# A helical minibinder against an MmyB-like ligand-binding domain

The starting design was a 64-residue minibinder with three helices, two of which lay across the strands of its target, the ligand-binding domain of an MmyB-like transcription regulator from Actinomycetes. Every structure and every effect on binding described here was predicted by computation, not measured.

Target sequence: MQQTIDAMATVPVFVQDGRLDAIATNPLGRALFSEMLADRPPPINAALFTFLDPRARTFYRDWEANARQIVAILRAEAGRSPHDRRLSDLVGELSTRSDLFRTLWGSRDVRAHQTGVKHLHHPVVGDLDLTFEVMALASAPGLQLLVFSAEPGSSSAQGLQLLASWTATPADATTSAREG

Starting binder sequence: MSDEFRRRWRRADWEEKEDIFIALYFELLDNLRKIQKKNGRLSPEEIRILAKELVEAIKEFLNS

Predicted structure:
């Protein structure tokens, strides 16, 4: 029997606010969303990535569905926080720079999903079909925990394990040890 | 994050902040354990480390 591979293959995890700014993530989450997080100063925003970064159209295999979901999420947040200037500024930027966002925003489609499946194409490990869950943090209202997972035994689970093995490089391990 | 909660955090005394931090930590542990049960492969040690890291990141965010 092989030594139990310490398959510390983690689930990708994020904390974000209602405007979809990323607050925190784990190493596997950074690897999964490497194109969104690459070469940008914080705050990293999922709506800006989806609508304005051309790599998002390849990354989200169901790009239009994800774009509509993001608009619905932002409209729901606008309803909850009608005077949030950061949100107004975000919507303004998206509307100015994306005709599609402006069209979808005006359509008044206000449906947001808390769970579902993301059909992704990762630039390194290929296609991943991941269940994602969004959990509001009662102890920090306005923040949400996002968790992605794959069906056990699936090719997506193998893809996540492969991705996790590459994030466990000496550099990642050193960083974790220093912070832990 | 709601502006109301951020203001509450900034005005909270030491004990109130510690209570919020503890509640958040255990809420994160609970949520991560639910995911582990579904189809995750997180170990108990990974869950604790992750919850601590997330709480610290949220704390840094609240203080900015």
């Amino acid at each position: 029997m092989q030594q139990t591979i310490d398959a510390m293959a983690t689930v990708p995890v994020f904390v974000q606010d209602g405007r979809l700014d990323a607050i925190a993530t784990n190493p596997l989450g950074r690897a999964l969303f490497s194109e969104m997080l690459a070469d940008r100063p914080p705050p990293i925003n999922a709506a800006l990535f989806t609508f304005l970064d051309p790599r998002a159209r390849t990354f989200y295999r169901d790009w239009e569905a994800n774009a509509r979901q993001i608009v619905a999420i932002l409209r729901a947040e606008a309803g909850r926080s009608p005077h949030d200037r950061r949100l107004s500024d975000l919507v303004g930027e998206l509307s100015t720079r994306s005709d599609l966002f402006r069209t979808l925003w005006g359509s008044r489609d206000v449906r947001a999903h808390q769970t579902g499946v993301k059909h992704l194409h990762h630039p390194v490990v290929g296609d991943l079909d991941l269940t994602f869950e969004v959990m509001a943090l009662a102890s920090a209202p306005g923040l949400q925990l996002l968790v992605f997972s794959a069906e056990p035994g699936s090719s997506s689970a193998q893809g996540l394990q492969l991705l996790a093995s590459w994030t466990a490089t000496p550099a990642d391990a050193t960083t974790s040890a220093r912070e832990g | 994050m709601s502006d109301e909660f951020r203001r509450r955090w900034r005005r909270a005394d030491w004990e109130e902040k510690e209570d919020i931090f503890i509640a958040l930590y255990f809420e994160l542990l609970d949520n991560l354990r639910k995911i582990q049960k579904k189809n995750g492969r997180l170990s108990p040690e990974e869950i604790r480390i992750l919850a601590k890291e997330l709480v610290e990141a949220i704390k840094e965010f609240l203080n900015s």

The binder's first helix sat beside target Ala140 to Gly142. Its second ran from target Ser139 past Leu137 and Met135 to Glu133, and its third covered a nonpolar patch including target Val13, Val15 and Ile23. At each step, a script made one or more swaps in the best design so far, called the parent.

## The second helix and its flanks

Step 1 changed glutamate 27 to alanine, leucine 32 to glutamine and glutamate 46 to alanine. The binder's Glu27 had rested against target Leu137 and Ala138, hydrogen-bonding to Ser139 and to the backbone of Ala138 and Ser139. Its Leu32 had grazed target Val13, and its Glu46 had lain against target Met8. Predicted affinity fell sharply, and the variant could not be placed reliably. Alanine's side chain cannot accept hydrogen bonds, a plausible cause, although the other swaps may have contributed.

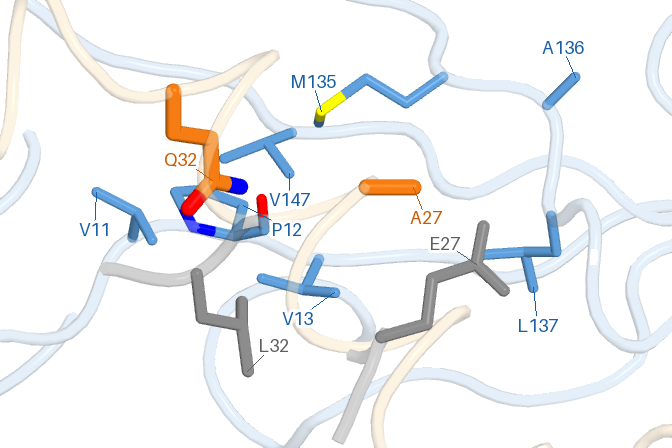
Glutamate 27 to alanine and leucine 32 to glutamine, overlaid on the parent's pose near target Val13 and Leu137, with old side chains gray, new ones orange and target residues blue. The close-ups each come from a single predicted structure, whose polar contacts are dashed; the text counts only contacts that most of the models share.

Step 2 took methionine 1 to tyrosine and both asparagine 31 and asparagine 39 to phenylalanine. In that order, the old residues had contacted target Gly142 and Leu143, leaned on target Met135, and hydrogen-bonded to target Ser149. The set was predicted to weaken binding. The binder shifted, and although its Phe31 reached target Leu145 and its Phe39 spread across target Phe132 to Ser149's strand, its Leu28 lost target Leu137 and Leu145. The terminal backbone hydrogen bond also disappeared. The new rings may have gained contact at the expense of the existing fit.

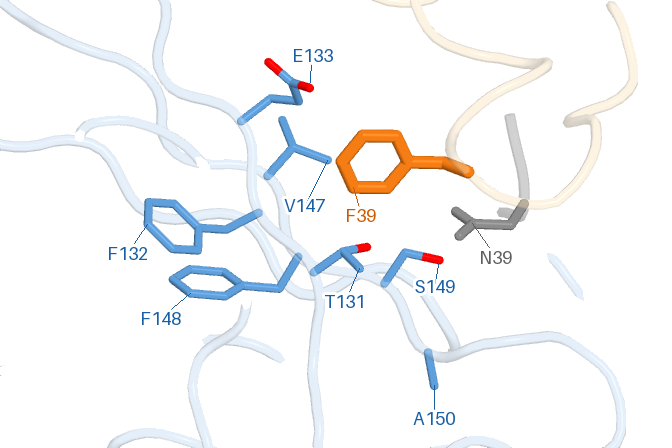
Asparagine 39 to phenylalanine beside target Phe132, Glu133, Val147 and Ser149.

In step 3, the swaps were phenylalanine 5 to arginine, leucine 32 to valine and lysine 38 to arginine. The binder's Phe5 had covered target Ala140 and Pro141, Leu32 had skimmed target Val13, and Lys38 had formed a salt bridge with target Glu133. The combination was predicted to be strongly deleterious, and no dependable complex emerged. Replacing a ring with a charge over a nonpolar surface was a likely cost, though it was not tested separately.

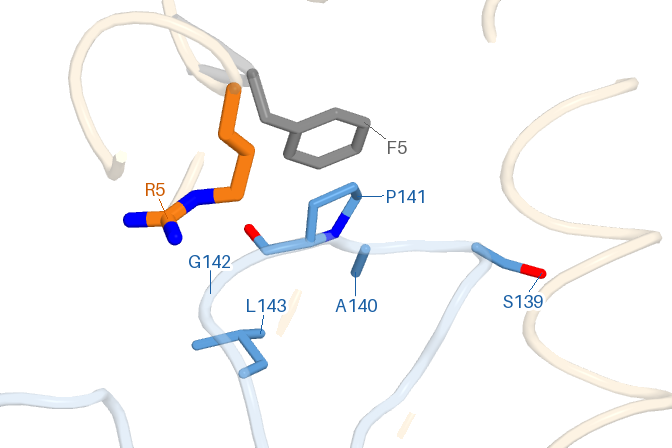
Phenylalanine 5 to arginine, overlaid on the parent's pose near target Ala140 and Pro141.

## Beside the target's Ser139 loop

Step 4 changed only leucine 24 to tyrosine, where the leucine had nestled against target Leu137 and Ser139. Predicted affinity dropped steeply, and the binder's position became uncertain. A long, rigid aromatic side chain probably did not fit so close to the loop.

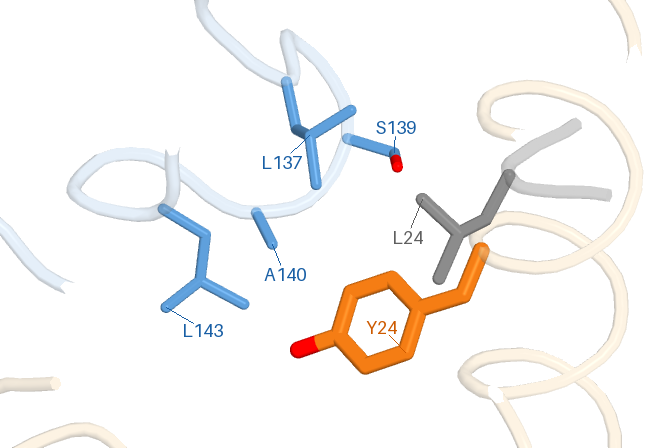
Leucine 24 to tyrosine near target Leu137, Ser139 and Ala140.

Next door, step 5 converted alanine 23 to glutamate. The alanine had hydrogen-bonded through its backbone to target Ser139. This swap was predicted to be neutral, so the starting design remained the parent. The bond survived, as might be expected of one that did not use the side chain.

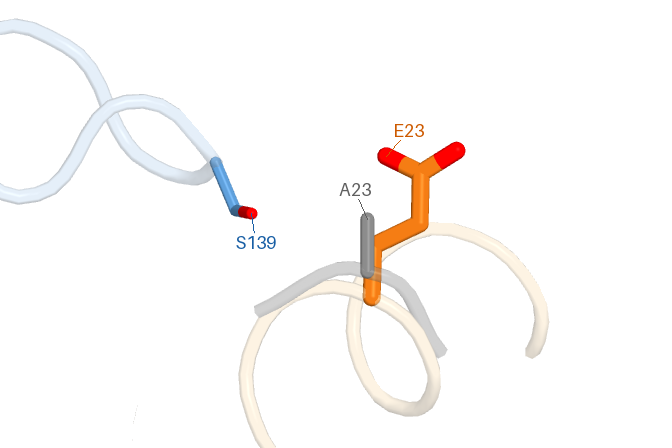
Alanine 23 to glutamate beside target Ser139.

## The third helix and the strand surface

Step 6 combined asparagine 31 to lysine, glutamate 46 to aspartate and phenylalanine 61 to tryptophan. The old residues had touched target Met135, Met8 and Ile23, respectively. Predicted affinity rose, and all three swaps entered the parent. The binder's Lys31 kept target Met135, Asp46 met target Ala7, and Trp61 reached target Leu143 as well as Ile23. Elsewhere, binder Asp3 gained a salt bridge with target Arg19. The larger ring may have covered the nonpolar patch more fully, but the gain belonged to the set.

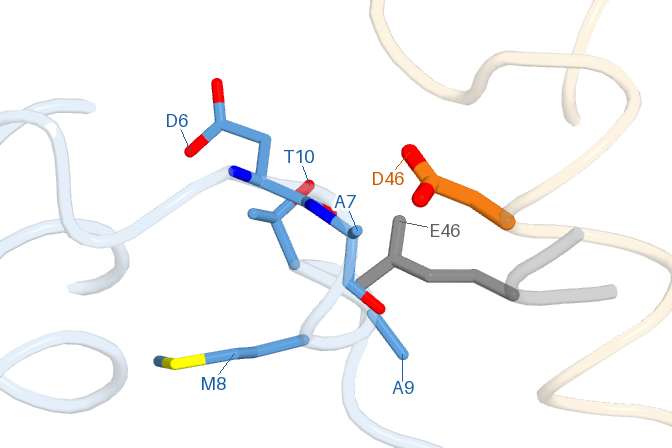
Glutamate 46 to aspartate near target Ala7, Met8 and Ala9.

Step 7 changed leucine 50 to phenylalanine, glutamate 53 to aspartate and isoleucine 58 to threonine. The binder's Leu50 had sat on target Val13 and Asn26, Glu53 had brushed target Asn26 and Pro27, and Ile58 had pressed against target Val15 and Leu143. These swaps were predicted to weaken binding greatly, leaving no trustworthy pose. Crowding at position 50 or a hydroxyl in the nonpolar contact at 58 could have been responsible.

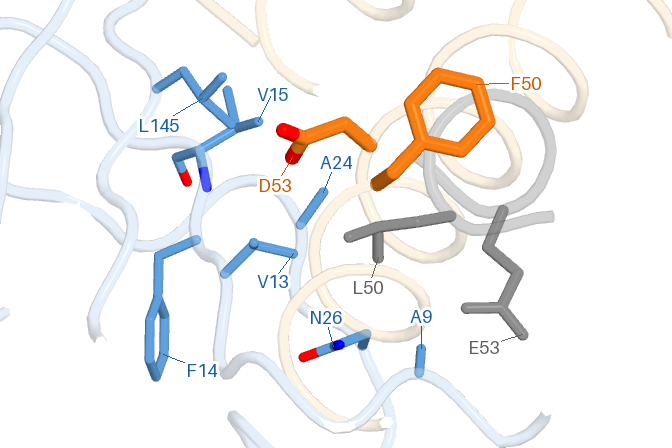
Leucine 50 to phenylalanine and glutamate 53 to aspartate, overlaid on the parent's pose near target Val13, Ala24 and Asn26.

## The contacts around target Ala138 and Ser139

Step 8 brought together alanine 23 to phenylalanine, glutamate 27 to tyrosine and isoleucine 49 to glycine. The binder's Ala23 and Glu27 had both hydrogen-bonded to the target's Ser139 loop, while Ile49 had no lasting target contact. Predicted affinity fell a long way, and the docking was unresolved. Two rings beside the loop could have crowded it, and glycine could have loosened the third helix.

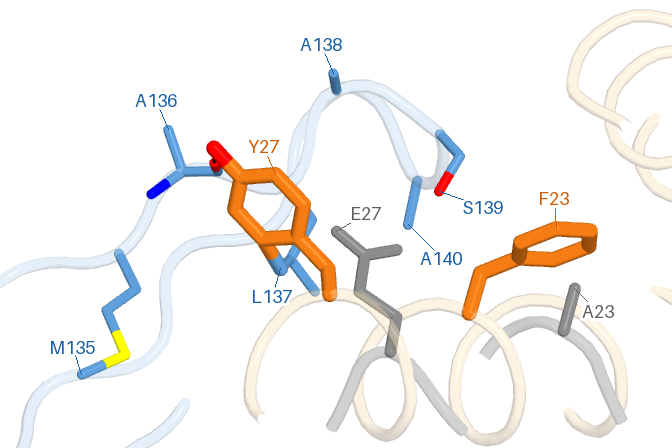
Alanine 23 to phenylalanine and glutamate 27 to tyrosine near target Leu137, Ala138 and Ser139.

Step 9 changed glutamate 27 to aspartate, along with leucine 32 and leucine 50 to glutamate. The binder's Glu27 had held the target loop, Leu32 had lightly touched target Val13, Leu145 and Val147, and Leu50 had rested on target Val13 and Asn26. The result was predicted to be severely deleterious. The binder moved, and none of the new residues kept a consistent target contact. Burying carboxylates against nonpolar residues is costly, which made the two leucine swaps the likelier culprits.

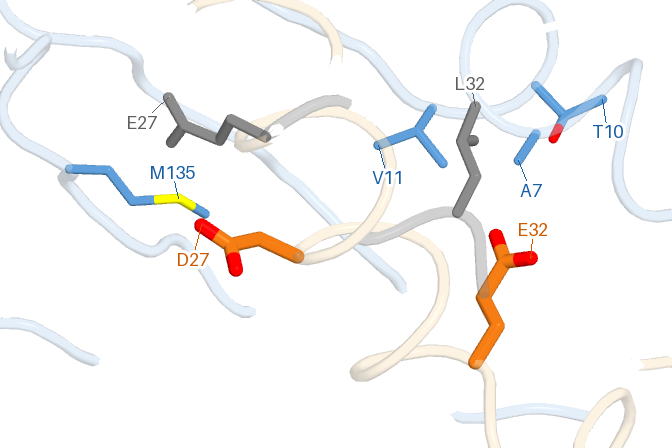
Glutamate 27 to aspartate and leucine 32 to glutamate, with the parent overlaid on the new pose near target Val11 and Met135.

Step 10 tested glutamate 27 to tyrosine alone, replacing the side chain that hydrogen-bonded to target Ala138 and Ser139. It was predicted to weaken binding drastically, and no credible arrangement was found. This swap by itself could therefore account for step 8. The loop seemed to need a compact hydrogen-bond acceptor, a role the bulky phenol could not fill.

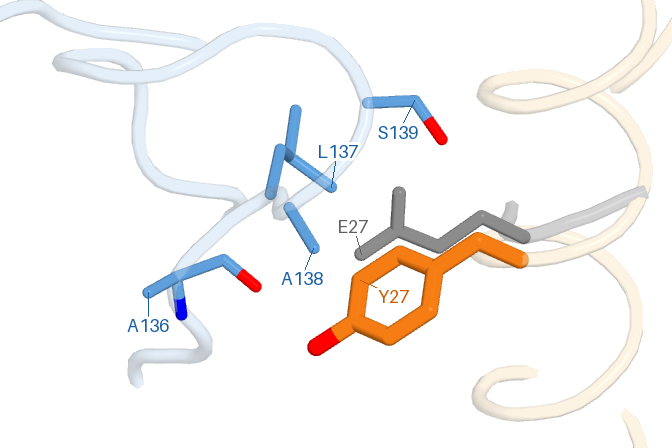
Glutamate 27 to tyrosine, overlaid on the parent's pose near target Leu137, Ala138 and Ser139.

Step 11 changed leucine 24 to isoleucine. In this parent, the leucine had leaned on target Ser139. The swap was predicted to be beneficial and was carried forward. The binder's Ile24 touched both target Ser139 and Ala140, although its Ala23 lost the backbone hydrogen bond to that serine. Taken with the tyrosine in step 4, this suggested a snug site where moving a branch helped and adding bulk did not.

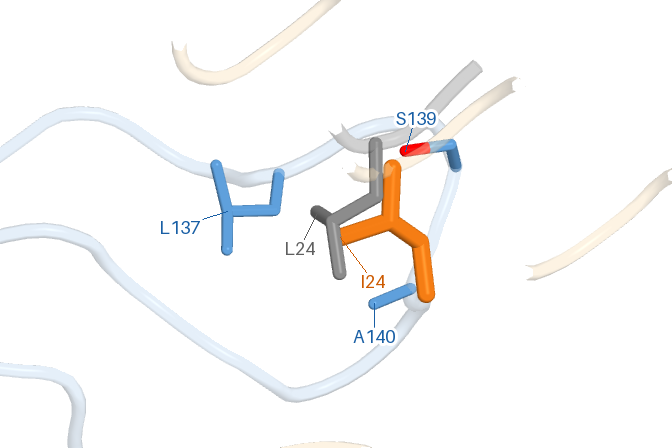
Leucine 24 to isoleucine beside target Leu137, Ser139 and Ala140.

## The loop contact and the edges of the interface

Step 12 made the swaps aspartate 3 to glutamate, glutamate 27 to aspartate and arginine 41 to leucine. The binder's Asp3 had formed salt bridges with target Arg19 and Arg86 while lying near the like-charged Asp84. Its Glu27 had gripped the target loop, and its Arg41 had only grazed target Ala9 and Gln161. Predicted affinity held about level, and the parent stayed. Glu3 kept the bridges, Leu41 met target Val11, and Asp27 preserved the loop hydrogen bonds. A shorter carboxylate could evidently reach, which pointed further toward the leucine swaps in step 9.

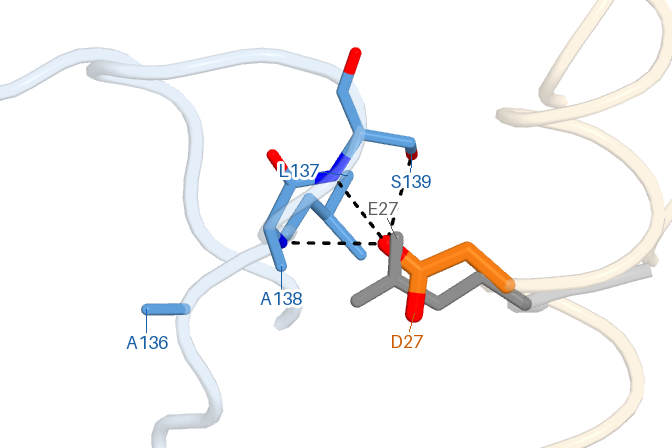
Glutamate 27 to aspartate beside target Leu137, Ala138 and Ser139.

Step 13 paired glutamate 27 to aspartate with arginine 10 to serine and tryptophan 14 to lysine. Of the old residues, only Glu27, at the Ser139 loop, had steadily touched the target. This time predicted affinity fell. The binder's Asp27 again made the hydrogen bonds, and Ser10 and Lys14 stayed clear of the target, so the contacts did not explain the loss. An effect on the binder's own fold was possible.

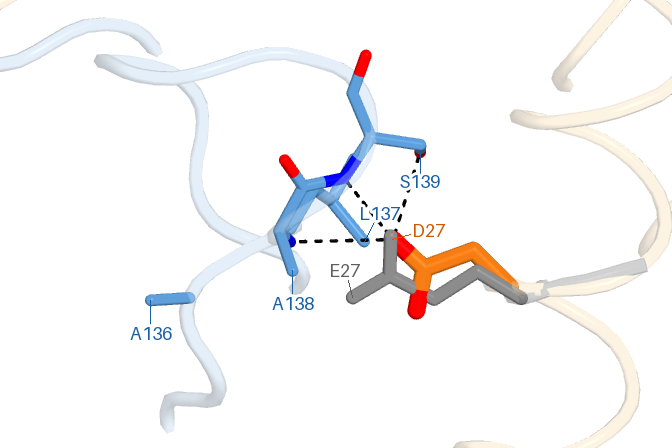
Glutamate 27 to aspartate near target Ala136 through Ser139.

Step 14 isolated arginine 41 to leucine, at the binder loop position that had brushed target Ala9 and Gln161. The swap was predicted to leave binding essentially unchanged and was not kept. Leu41 made a backbone hydrogen bond to target Thr10, which needed no particular side chain, and the position appeared tolerant.

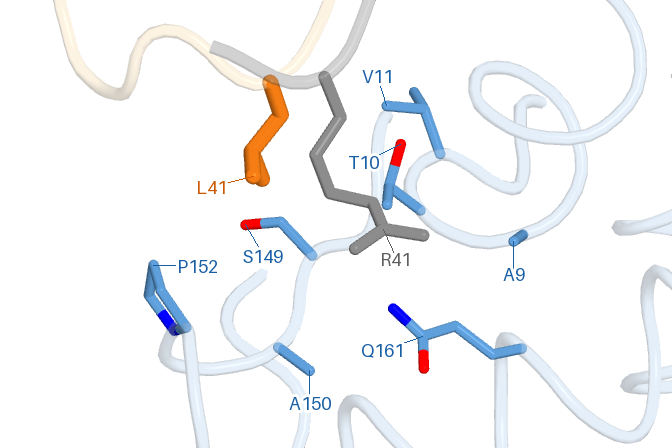
Arginine 41 to leucine near target Ala9, Thr10, Val11 and Gln161.

Step 15 combined aspartate 3 to glutamate, arginine 41 to leucine and leucine 50 to isoleucine. The old residues had, in turn, bridged to target Arg19 and Arg86, skimmed target Ala9 and Gln161, and lain on target Val13 and Asn26. Together the swaps were predicted to strengthen binding, and the variant became the parent. The binder's Glu3 kept its bridges without the close approach to target Asp84, Leu41 touched target Val11, and Ile50 stayed on target Val13. Binder Leu54 also gained target Val15. Since the first two swaps had appeared in neutral variants, Ile50 may have helped seat the third helix, but it was never tested alone.

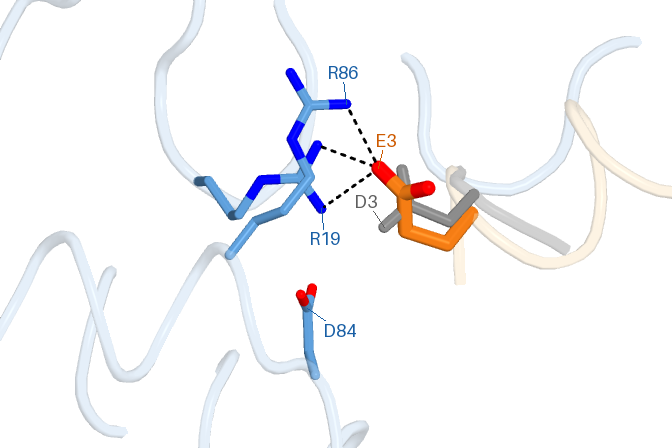
Aspartate 3 to glutamate among target Arg19, Asp84 and Arg86.

Step 16 changed methionine 1 to serine, glutamate 53 to glutamine and isoleucine 58 to valine. The binder's Met1 had rested on target Pro141 and Gly142, Glu53 had just reached target Asn26 and Pro27, and Ile58 had contacted target Val15 and Leu143. The set was predicted to be neutral and was not adopted. Ser1 and Gln53 made only glancing contacts, while Val58 kept target Val15 but lost Leu143. Valine resembles step 7's threonine in shape, so nonpolar character may have mattered more than size here, though both came with other swaps.

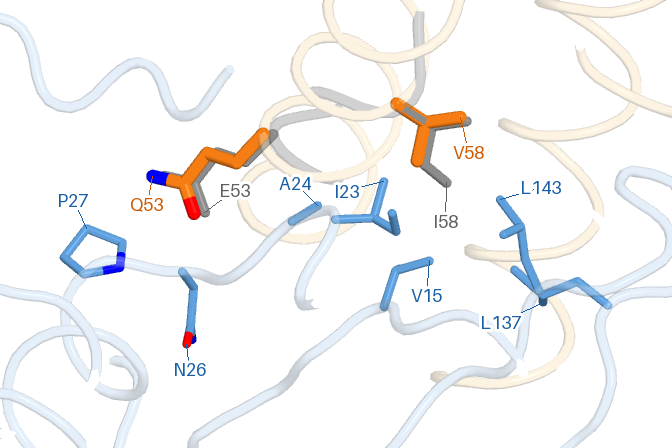
Isoleucine 58 to valine and glutamate 53 to glutamine near target Val15, Asn26, Pro27 and Leu143.

Step 17 took arginine 8 to glutamate, glutamate 18 to alanine and glutamate 27 to aspartate. The first two had no persistent target contact, and the third had bonded to target Ala138 and Ser139. Predicted affinity hardly moved, and the parent was retained. The binder's Asp27 once more held the loop, while Glu8 and Ala18 stayed off the target. This suggested that aspartate alone was unlikely to explain step 13.

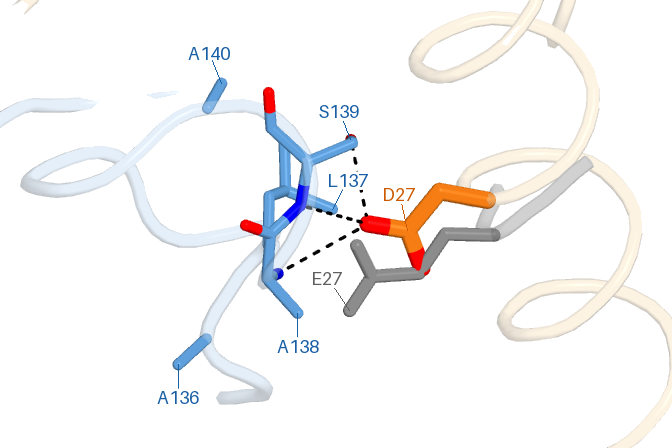
Glutamate 27 to aspartate alongside target Leu137 through Ala140.

Step 18 changed glutamate 27 to tryptophan, again replacing the hydrogen-bond partner of target Ala138 and Ser139. The swap was predicted to be highly deleterious, and the complex could not be modelled with confidence. Like tyrosine, tryptophan removed the carboxylate and added bulk, and either change could have disrupted the loop contact.

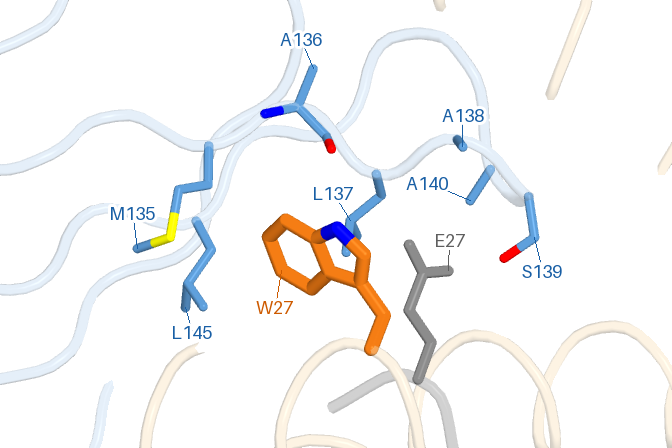
Glutamate 27 to tryptophan near target Met135, Leu137, Ala138 and Ser139.

## The whole interface

The best design overall came from step 15. It carried Lys31, Asp46 and Trp61 from step 6, Ile24 from step 11, and Glu3, Leu41 and Ile50 from step 15. Its predicted affinity was far above that of the starting design, and its interface was modelled with confidence.

Final binder sequence: MSEEFRRRWRRADWEEKEDIFIAIYFELLDKLRKIQKKNGLLSPEDIRIIAKELVEAIKEWLNS

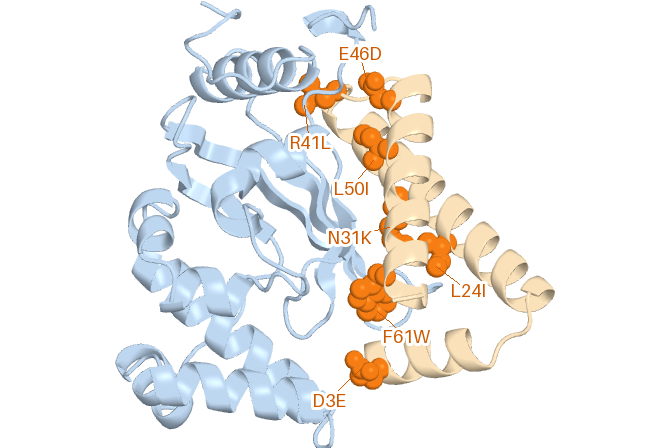
The final complex, with the target pale blue, the binder pale orange and side chains that differ from the start shown as orange spheres.

The predictions most clearly favored a carboxylate at binder position 27, hydrogen-bonded to target Ala138 and Ser139. Glutamate served, and aspartate could keep the same bonds. Beside it, position 24 did best with isoleucine against target Ser139 and Ala140. Tyrosine at either position, or tryptophan at 27, was enough to cause a large predicted loss.

Across the strands, the favored design was largely nonpolar. Binder Leu28 and Ile35 covered target Leu137, Leu145, Met135 and Val147, while Ile50, Leu54, Ile58 and Trp61 covered target Val13, Val15, Ile23 and Leu143. At the edges, it kept Phe5 against target Pro141, an acid at position 3 facing target Arg19 and Arg86, and Lys38 paired with target Glu133. These preferences were less certain, because the positions were changed only in groups or not at all. The predictions argued against charged or polar replacements at binder positions 5, 32, 50 and 58, with the same caution, and most firmly against large rings at positions 24 and 27.